Reshaping a minibinder against a Bacteroidota nucleotidyltransferase

The starting design is a 63-residue minibinder that lays the third of its three helices across its target, a nucleotidyltransferase family protein from Bacteroidota. Nothing here is measured in a laboratory: every structure and outcome is computed.

Target sequence: MIPQQAAIQHYFGSQPVQKAYLFGSQARGEATTDSDIDILVELEPMVSLFDFVRMKLQLEDLLHLSVDLVSANGLSPHVKPYIDQDKMLIYEKTAN

Starting design: MRLLRILAEAPPPERRRLLDGIYQELLANGAGDPEEAERYHRAVVRTVERHARIPRRARRAAQ

Folding the sequences together gives this model.
Amino acid sequence: MIPQQAAIQHYFGSQPVQKAYLFGSQARGEATTDSDIDILVELEPMVSLFDFVRMKLQLEDLLHLSVDLVSANGLSPHVKPYIDQDKMLIYEKTAN
Amino acid sequence: MRLLRILAEAPPPERRRLLDGIYQELLANGAGDPEEAERYHRAVVRTVERHARIPRRARRAAQ
């Protein structure tokens, strides 16, 4: 659990994000207060690379930490299995 | 997000060339603030590089 999870959830609520997960050191409980935050997101279909990068920058400004934002849709098949091992759900958009 | 996957899977010299092209388009079509364009481009580069690499911690977890 990260200290600013409520802020992250609130931010994603206004974004084209279906689900978000912690992974990496935060998900494994190995993080320090200065560690990067690794977040995997499942995006709505029409999100562009530029919109994705805007979300990364806005999260970094919000949290005052480096954010490693990774799109499930954009993952290389070689990388995806390693992320899926550790991920923890932190946000899921409510269905209408 | 197909563009991200294409960039992440490209060989490094080709990735660099494509990213440079994206930067030139940002400058040509941007809001007119070169500092904003550069900050944005650095974030694009970092994002692509992250998707191209296995994070060190994820690789250790796979052992």

Along helix 3, binder Arg39 and Arg50 form salt bridges with target Asp61 and Asp68, respectively. Between them, binder Tyr40, Ala43, Val44 and Thr47 lie against the target helix running through Phe50 and Leu57. Binder His51 sits among target Phe52, Val70 and Leu75, and binder Ile54 and Ala58 reach target Tyr82. From outside helix 3, binder Met1 meets target Leu43 and Phe52, while helices 1 and 2 cover target Leu49 and Phe50. Each round makes changes to the template, the best design so far, and is compared with it.

Round 1 changes binder leucine 3 to alanine. The modeled complex suggests that binding stays about the same. Leu3, in helix 1, rests against target Leu49, whereas the shorter alanine has no lasting contact. Binder Leu4 also covers Leu49, which may make the loss affordable. The template keeps its leucine.

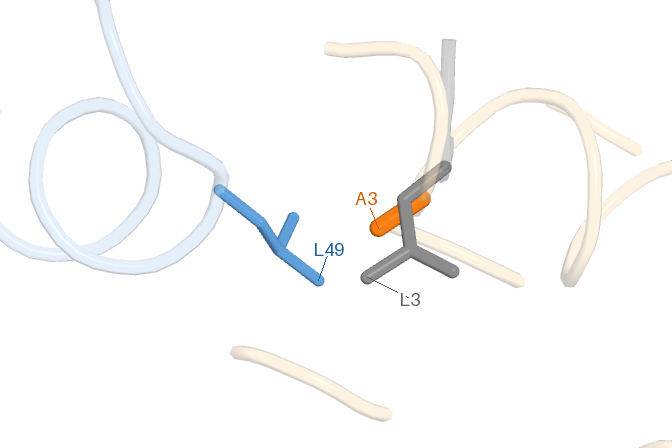
Binder leucine 3 to alanine beside target Leu49, with the old side chain gray, the new one orange and the target blue. In every panel, a dashed line is a polar contact in that particular model; the text counts only contacts that most of the models share.

Round 2 changes arginine 50 to phenylalanine and arginine 60 to lysine, both in helix 3. Predicted binding afterward is essentially unchanged. Position 50 trades its salt bridge for an aromatic ring against target Phe23, Asp68 and Val70, while binder Arg46 picks up salt bridges to target Asp36 and Asp68. These gains may offset the loss. Neither residue at position 60 holds on to the target, and neither change is kept.

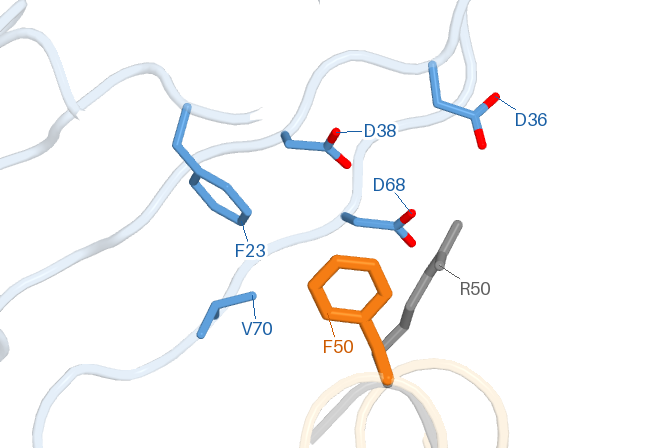
Binder arginine 50 to phenylalanine, with target Phe23, Asp36, Asp38, Asp68 and Val70.

Round 3 changes histidine 51 to isoleucine and arginine 60 to lysine. For predicted binding, the pair is very harmful. In the template, His51 fits against hydrophobic side chains and hydrogen-bonds to the backbone of target Ser71, a bond that isoleucine's side chain cannot make. The variant cannot be placed reliably on the target, so its contacts are unknown. Since lysine 60 is tolerated in round 2, suspicion falls on position 51. The template stands.

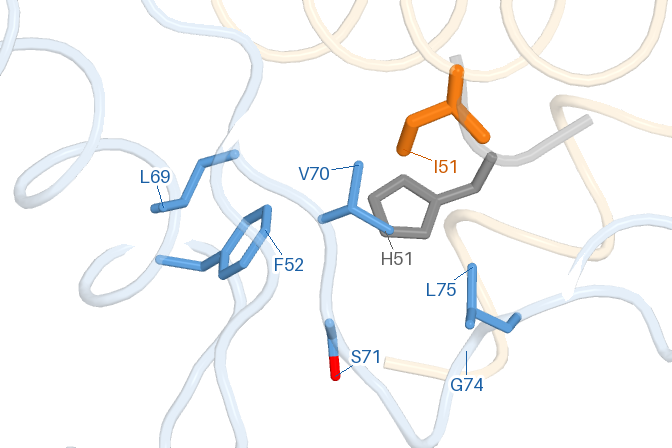
Binder histidine 51 to isoleucine, with target Phe52, Val70, Ser71 and Leu75.

Round 4 changes isoleucine 54 to phenylalanine. This variant is predicted to engage the target about as strongly as the template does. Ile54, in helix 3, touches target Val79 and Tyr82; the ring keeps Val79 and exchanges Tyr82 for Leu75 and Ile83. One hydrophobic arrangement seems as serviceable as the other, and isoleucine stays.

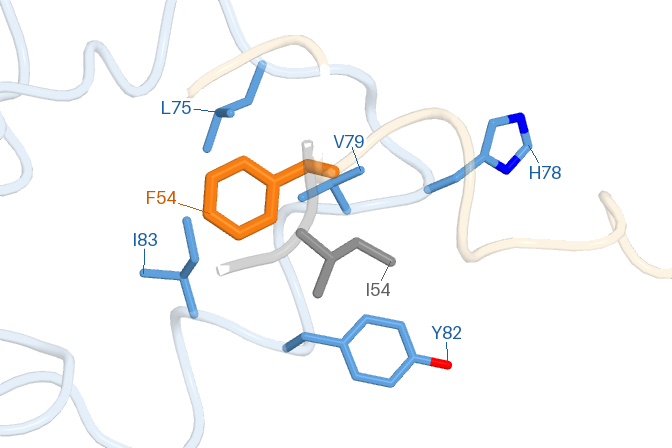
Binder isoleucine 54 to phenylalanine, with target Leu75, His78, Val79, Tyr82 and Ile83.

In round 5, were the binder to change leucine 26 to isoleucine and arginine 50 to glycine, the expected result would be no real change in binding. Position 26, in helix 2, lets go of target Phe50, and glycine gives up the salt bridge to target Asp68. Apparently neither contact is essential, perhaps because a salt bridge often gains little over leaving its charges in water. Both changes are set aside.

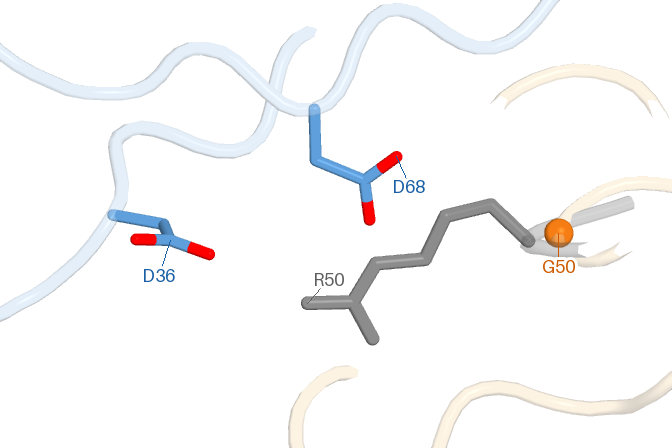
Binder arginine 50 to glycine, with target Asp36 and Asp68.

Round 6 changes proline 55 to tryptophan. The modeled complex suggests that this tightens binding. Proline only grazes target Val79, and tryptophan only grazes Ser76 and Val79, so direct contact explains little. Nearby, however, binder Ile54 gains target Val70, binder Ala58 gains target Val79, and binder Ala61 gains target Tyr82. Proline lacks the backbone hydrogen that a helix uses for bonding, so replacing it may let the end of helix 3 settle against the target. Trp55 joins the template.

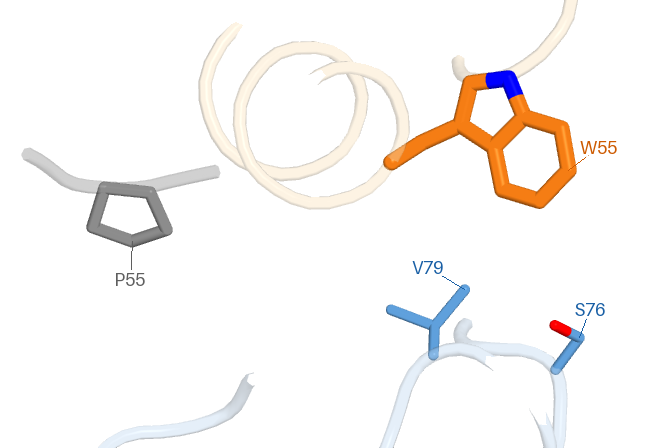
Binder proline 55 to tryptophan near target Ser76 and Val79, with the earlier binder superimposed on the variant's pose.

Round 7 changes tyrosine 40 to arginine. Computed binding afterward is about level. Tyr40 hydrogen-bonds to the backbone of target Phe50 and leans on Phe50, Val53 and Leu57, while arginine merely brushes Val53 and Leu57. Binder Arg5 gains a hydrogen bond to the backbone of target Leu75, which might compensate, though the contacts do not fully explain the tolerance. Tyrosine stays.

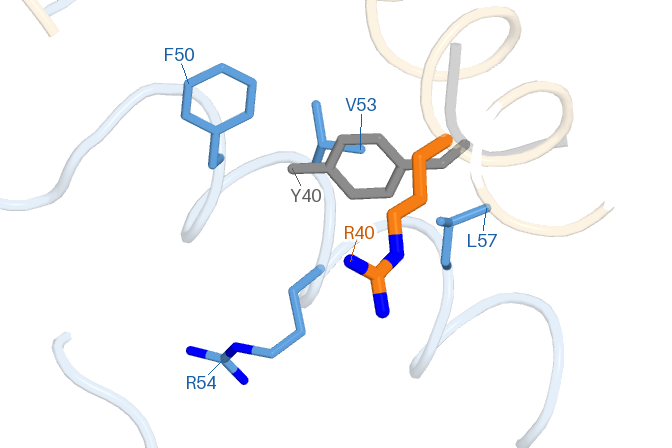
Binder tyrosine 40 to arginine, with target Phe50, Val53, Arg54 and Leu57.

Round 8 changes arginine 50 to lysine and histidine 51 to tyrosine. For modeled binding, this is severely damaging. Lysine preserves the salt bridge to target Asp68, and tyrosine still hydrogen-bonds to the backbone of target Ser71, but histidine's close fit against target Phe52, Val70 and Leu75 is gone. Binder Met1 also loses target Val47, and binder Ile54 loses target Val70. The larger ring probably does not fit, although the pairing prevents proof. Neither change is kept.

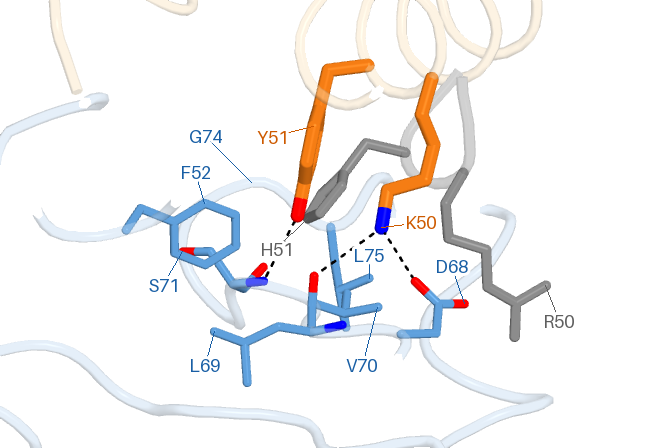
Binder histidine 51 to tyrosine and arginine 50 to lysine, with target Phe52, Asp68, Val70, Ser71 and Leu75.

Round 9 changes alanine 52 to serine. The variant is predicted to engage the target more strongly than the template does. Neither side chain at this helix 3 position keeps contact with the target. Elsewhere, binder Arg46 gains salt bridges to target Asp36 and Asp68, and binder Ile54 reaches target Phe23, while binder Ala58 leaves target Val79. A small shift of the helix could be responsible, but how serine would cause it is unclear. Ser52 is carried forward.

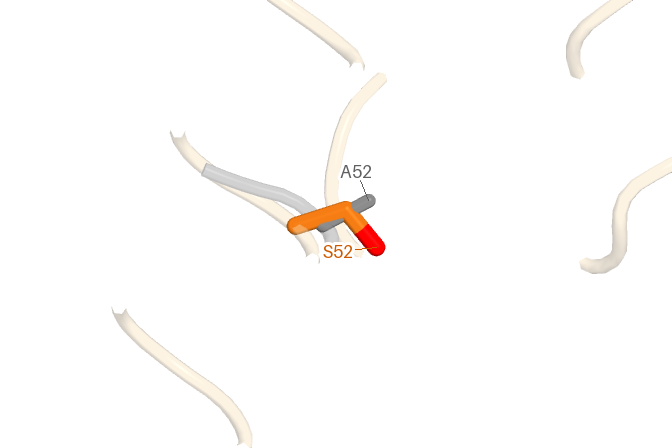
Binder alanine 52 to serine, with no target residue near enough to draw.

In round 10, were the binder to change methionine 1 to phenylalanine, the predicted result would be a large loss of binding. Met1, in the opening loop, nestles among target Leu43, Val47 and Phe52, and its backbone hydrogen-bonds to that of Val47. Phenylalanine keeps those neighbors and adds target Ser48, Ser71 and Asn73, but loses the hydrogen bond. The rigid ring may displace a backbone that flexible methionine accommodates, so touching more of the target need not help. Methionine stays.

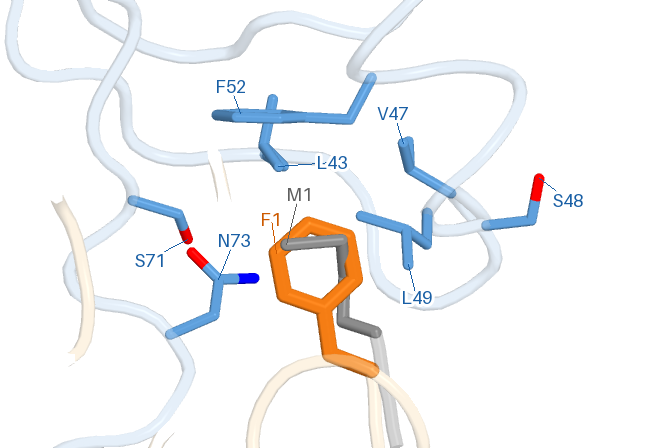
Binder methionine 1 to phenylalanine, with target Leu43, Val47, Ser48, Phe52, Ser71 and Asn73.

Round 11 changes arginine 5 to glutamine and alanine 61 to arginine. The modeled complex suggests no appreciable change in binding. Position 5, in helix 1, skims target Gly74 either way. Near the end of helix 3, Arg61 retains alanine's contact with target Tyr82 and adds a hydrogen bond to its backbone, while binder Ile22 regains target Phe50. These additions bring no evident benefit in this pairing, and the template is unaltered.

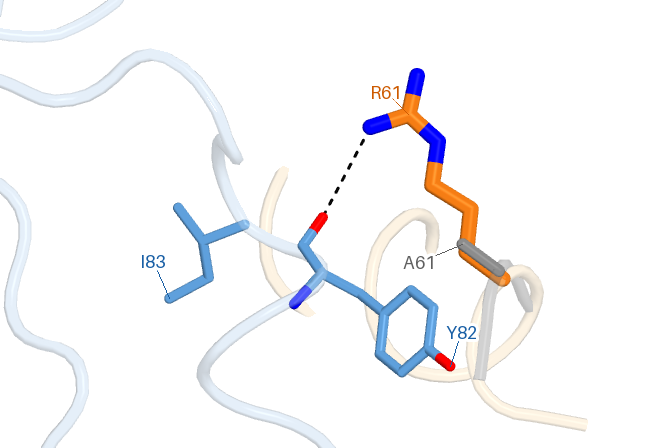
Binder alanine 61 to arginine, with target Tyr82 and Ile83.

Round 12 changes arginine 50 to serine. Binding afterward is, by prediction, much the same. In this template Arg50 forms salt bridges with target Asp38 and Asp68, and serine substitutes a hydrogen bond to Asp68. Binder Arg46 loses its bridge to Asp68 as binder Arg53 gains one, suggesting that neighboring arginines can stand in for each other at this acidic patch. Serine is not adopted.

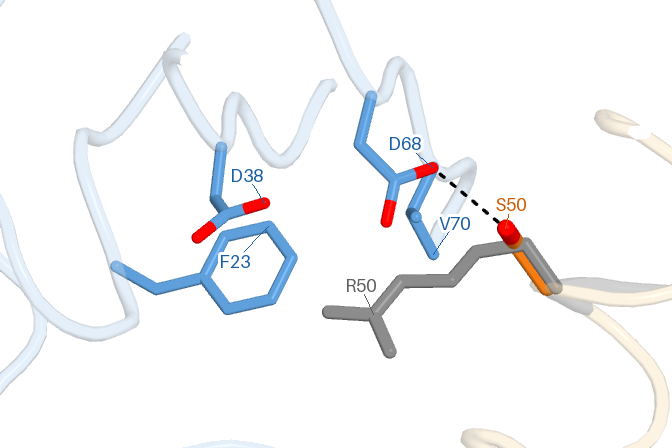
Binder arginine 50 to serine, with target Phe23, Asp38, Asp68 and Val70.

Round 13 changes arginine 50 to leucine and alanine 61 to arginine. For predicted binding, the combination is beneficial. Leucine gives up the salt bridges and lies against target Asp68 and Val70. As in round 11, binder Arg61 bonds to the backbone of target Tyr82, and binder Ile22 meets target Phe50. Leucine favors helices and may suit the nonpolar edge of the acidic patch, although phenylalanine also reaches Val70 in round 2 without a gain. Neither change is tested alone, so the credit belongs to the pair, and both enter the template.

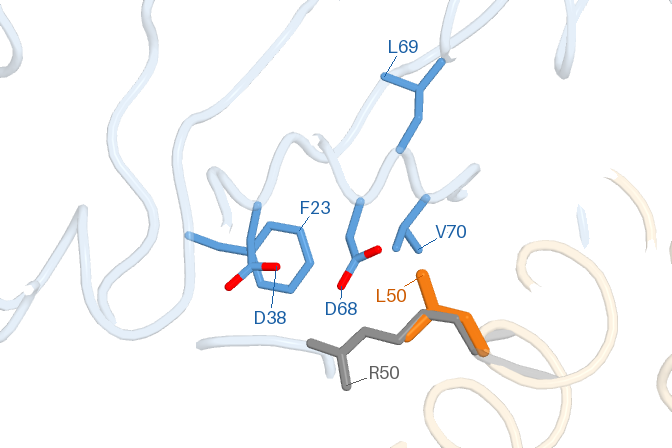
Binder arginine 50 to leucine, with target Phe23, Asp38, Asp68, Leu69 and Val70.

Round 14 changes tyrosine 40 to isoleucine and histidine 51 to phenylalanine. This variant is expected to engage the target far less strongly than the template does. Ile40 loses target Phe50 and only skims Val53 and Leu57. Binder Phe51 keeps target Val70 but loses Phe52 and the hydrogen bond to Ser71. Binder Leu3, Thr47 and Leu50 shed contacts too. Because position 40 tolerates arginine, losing histidine's compact, polar ring is the likelier cause, though both changes may contribute. Both are discarded.

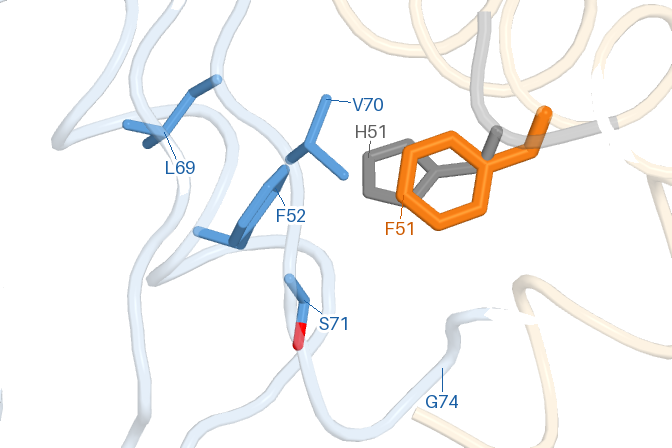
Binder histidine 51 to phenylalanine, with target Phe52, Leu69, Val70, Ser71 and Gly74.

In round 15, were the binder to change threonine 47 to isoleucine and tryptophan 55 to glutamate, the computed result would be weaker binding. Ile47 keeps threonine's contacts with target Phe52 and Val53 and adds Lys56. Binder Trp55 by now lies on target Gly74 and Leu75 and hydrogen-bonds to the Ser71 backbone; glutamate instead touches Leu75 and Val79 and bonds to Ser76. Binder Met1 and Leu4 gain contacts, while Leu3, Ile54 and Ala58 lose some. Either crowding at position 47 or a charge beside hydrophobic residues at position 55 could be responsible. The template stands.

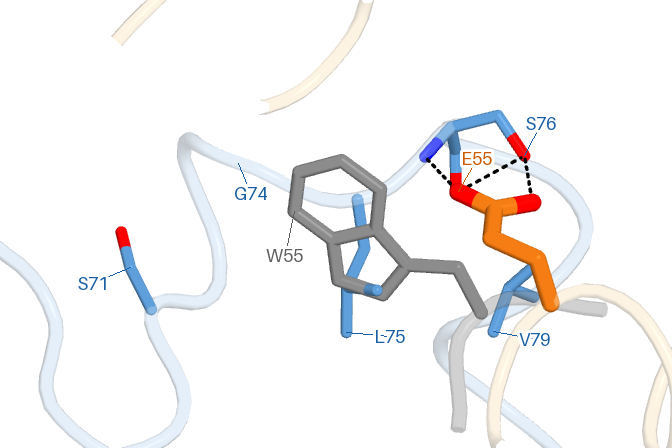
Binder tryptophan 55 to glutamate, with target Ser71, Gly74, Leu75, Ser76 and Val79.

Round 16 changes alanine 43 to isoleucine. The modeled complex suggests that this loosens binding. Ala43 sits against target Lys56 and Leu57, and isoleucine adds Val53. Yet binder Arg39 loses its salt bridge to target Asp61, and target Phe50 loses both its hydrogen bond from binder Tyr40 and its contact with binder Leu3. The branched side chain probably wedges the helices apart, and alanine stays.

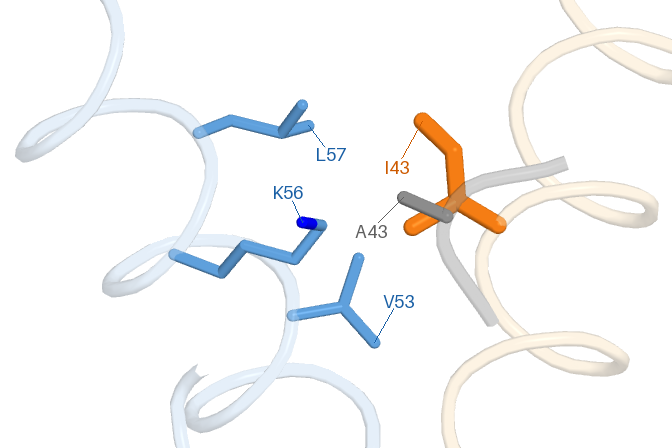
Binder alanine 43 to isoleucine, with target Val53, Lys56 and Leu57.

The best design is the template from round 13, predicted to bind far better than the start. It carries arginine 50 to leucine, alanine 52 to serine, proline 55 to tryptophan and alanine 61 to arginine.

Final design: MRLLRILAEAPPPERRRLLDGIYQELLANGAGDPEEAERYHRAVVRTVELHSRIWRRARRRAQ

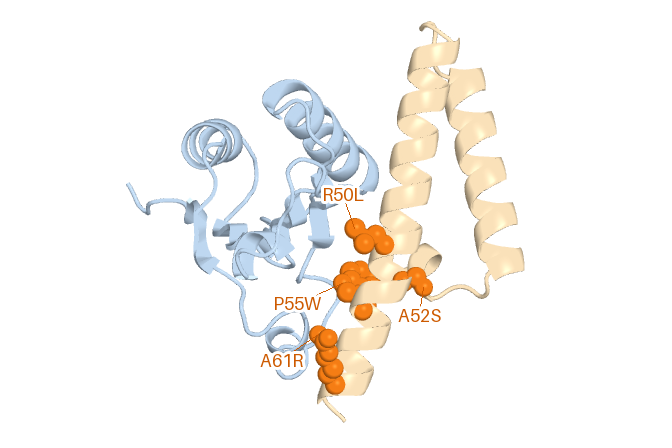
The whole final complex, with the target pale blue, the binder pale orange and the side chains that differ from the start as orange spheres.

The predictions favor a binder whose long helix follows the target's hydrophobic surface from Phe50 and Phe52 across Val70 and Leu75 to Tyr82, with hydrogen bonds to the target backbone along the way. On the binder, they favor flexible methionine at position 1, small alanine at 43, compact hydrogen-bonding histidine at 51, and tryptophan over proline at 55. Serine at 52 appears to help indirectly, and leucine at 50 helps in combination with arginine at 61.

There is latitude at binder position 50, and for alanine at 3, arginine at 40 and phenylalanine at 54. The predictions argue against phenylalanine at 1, branched bulk at 43, and isoleucine at 47 paired with glutamate at 55. Replacing His51 looks especially risky, since every variant lacking it fares far worse, although each also carries a second change.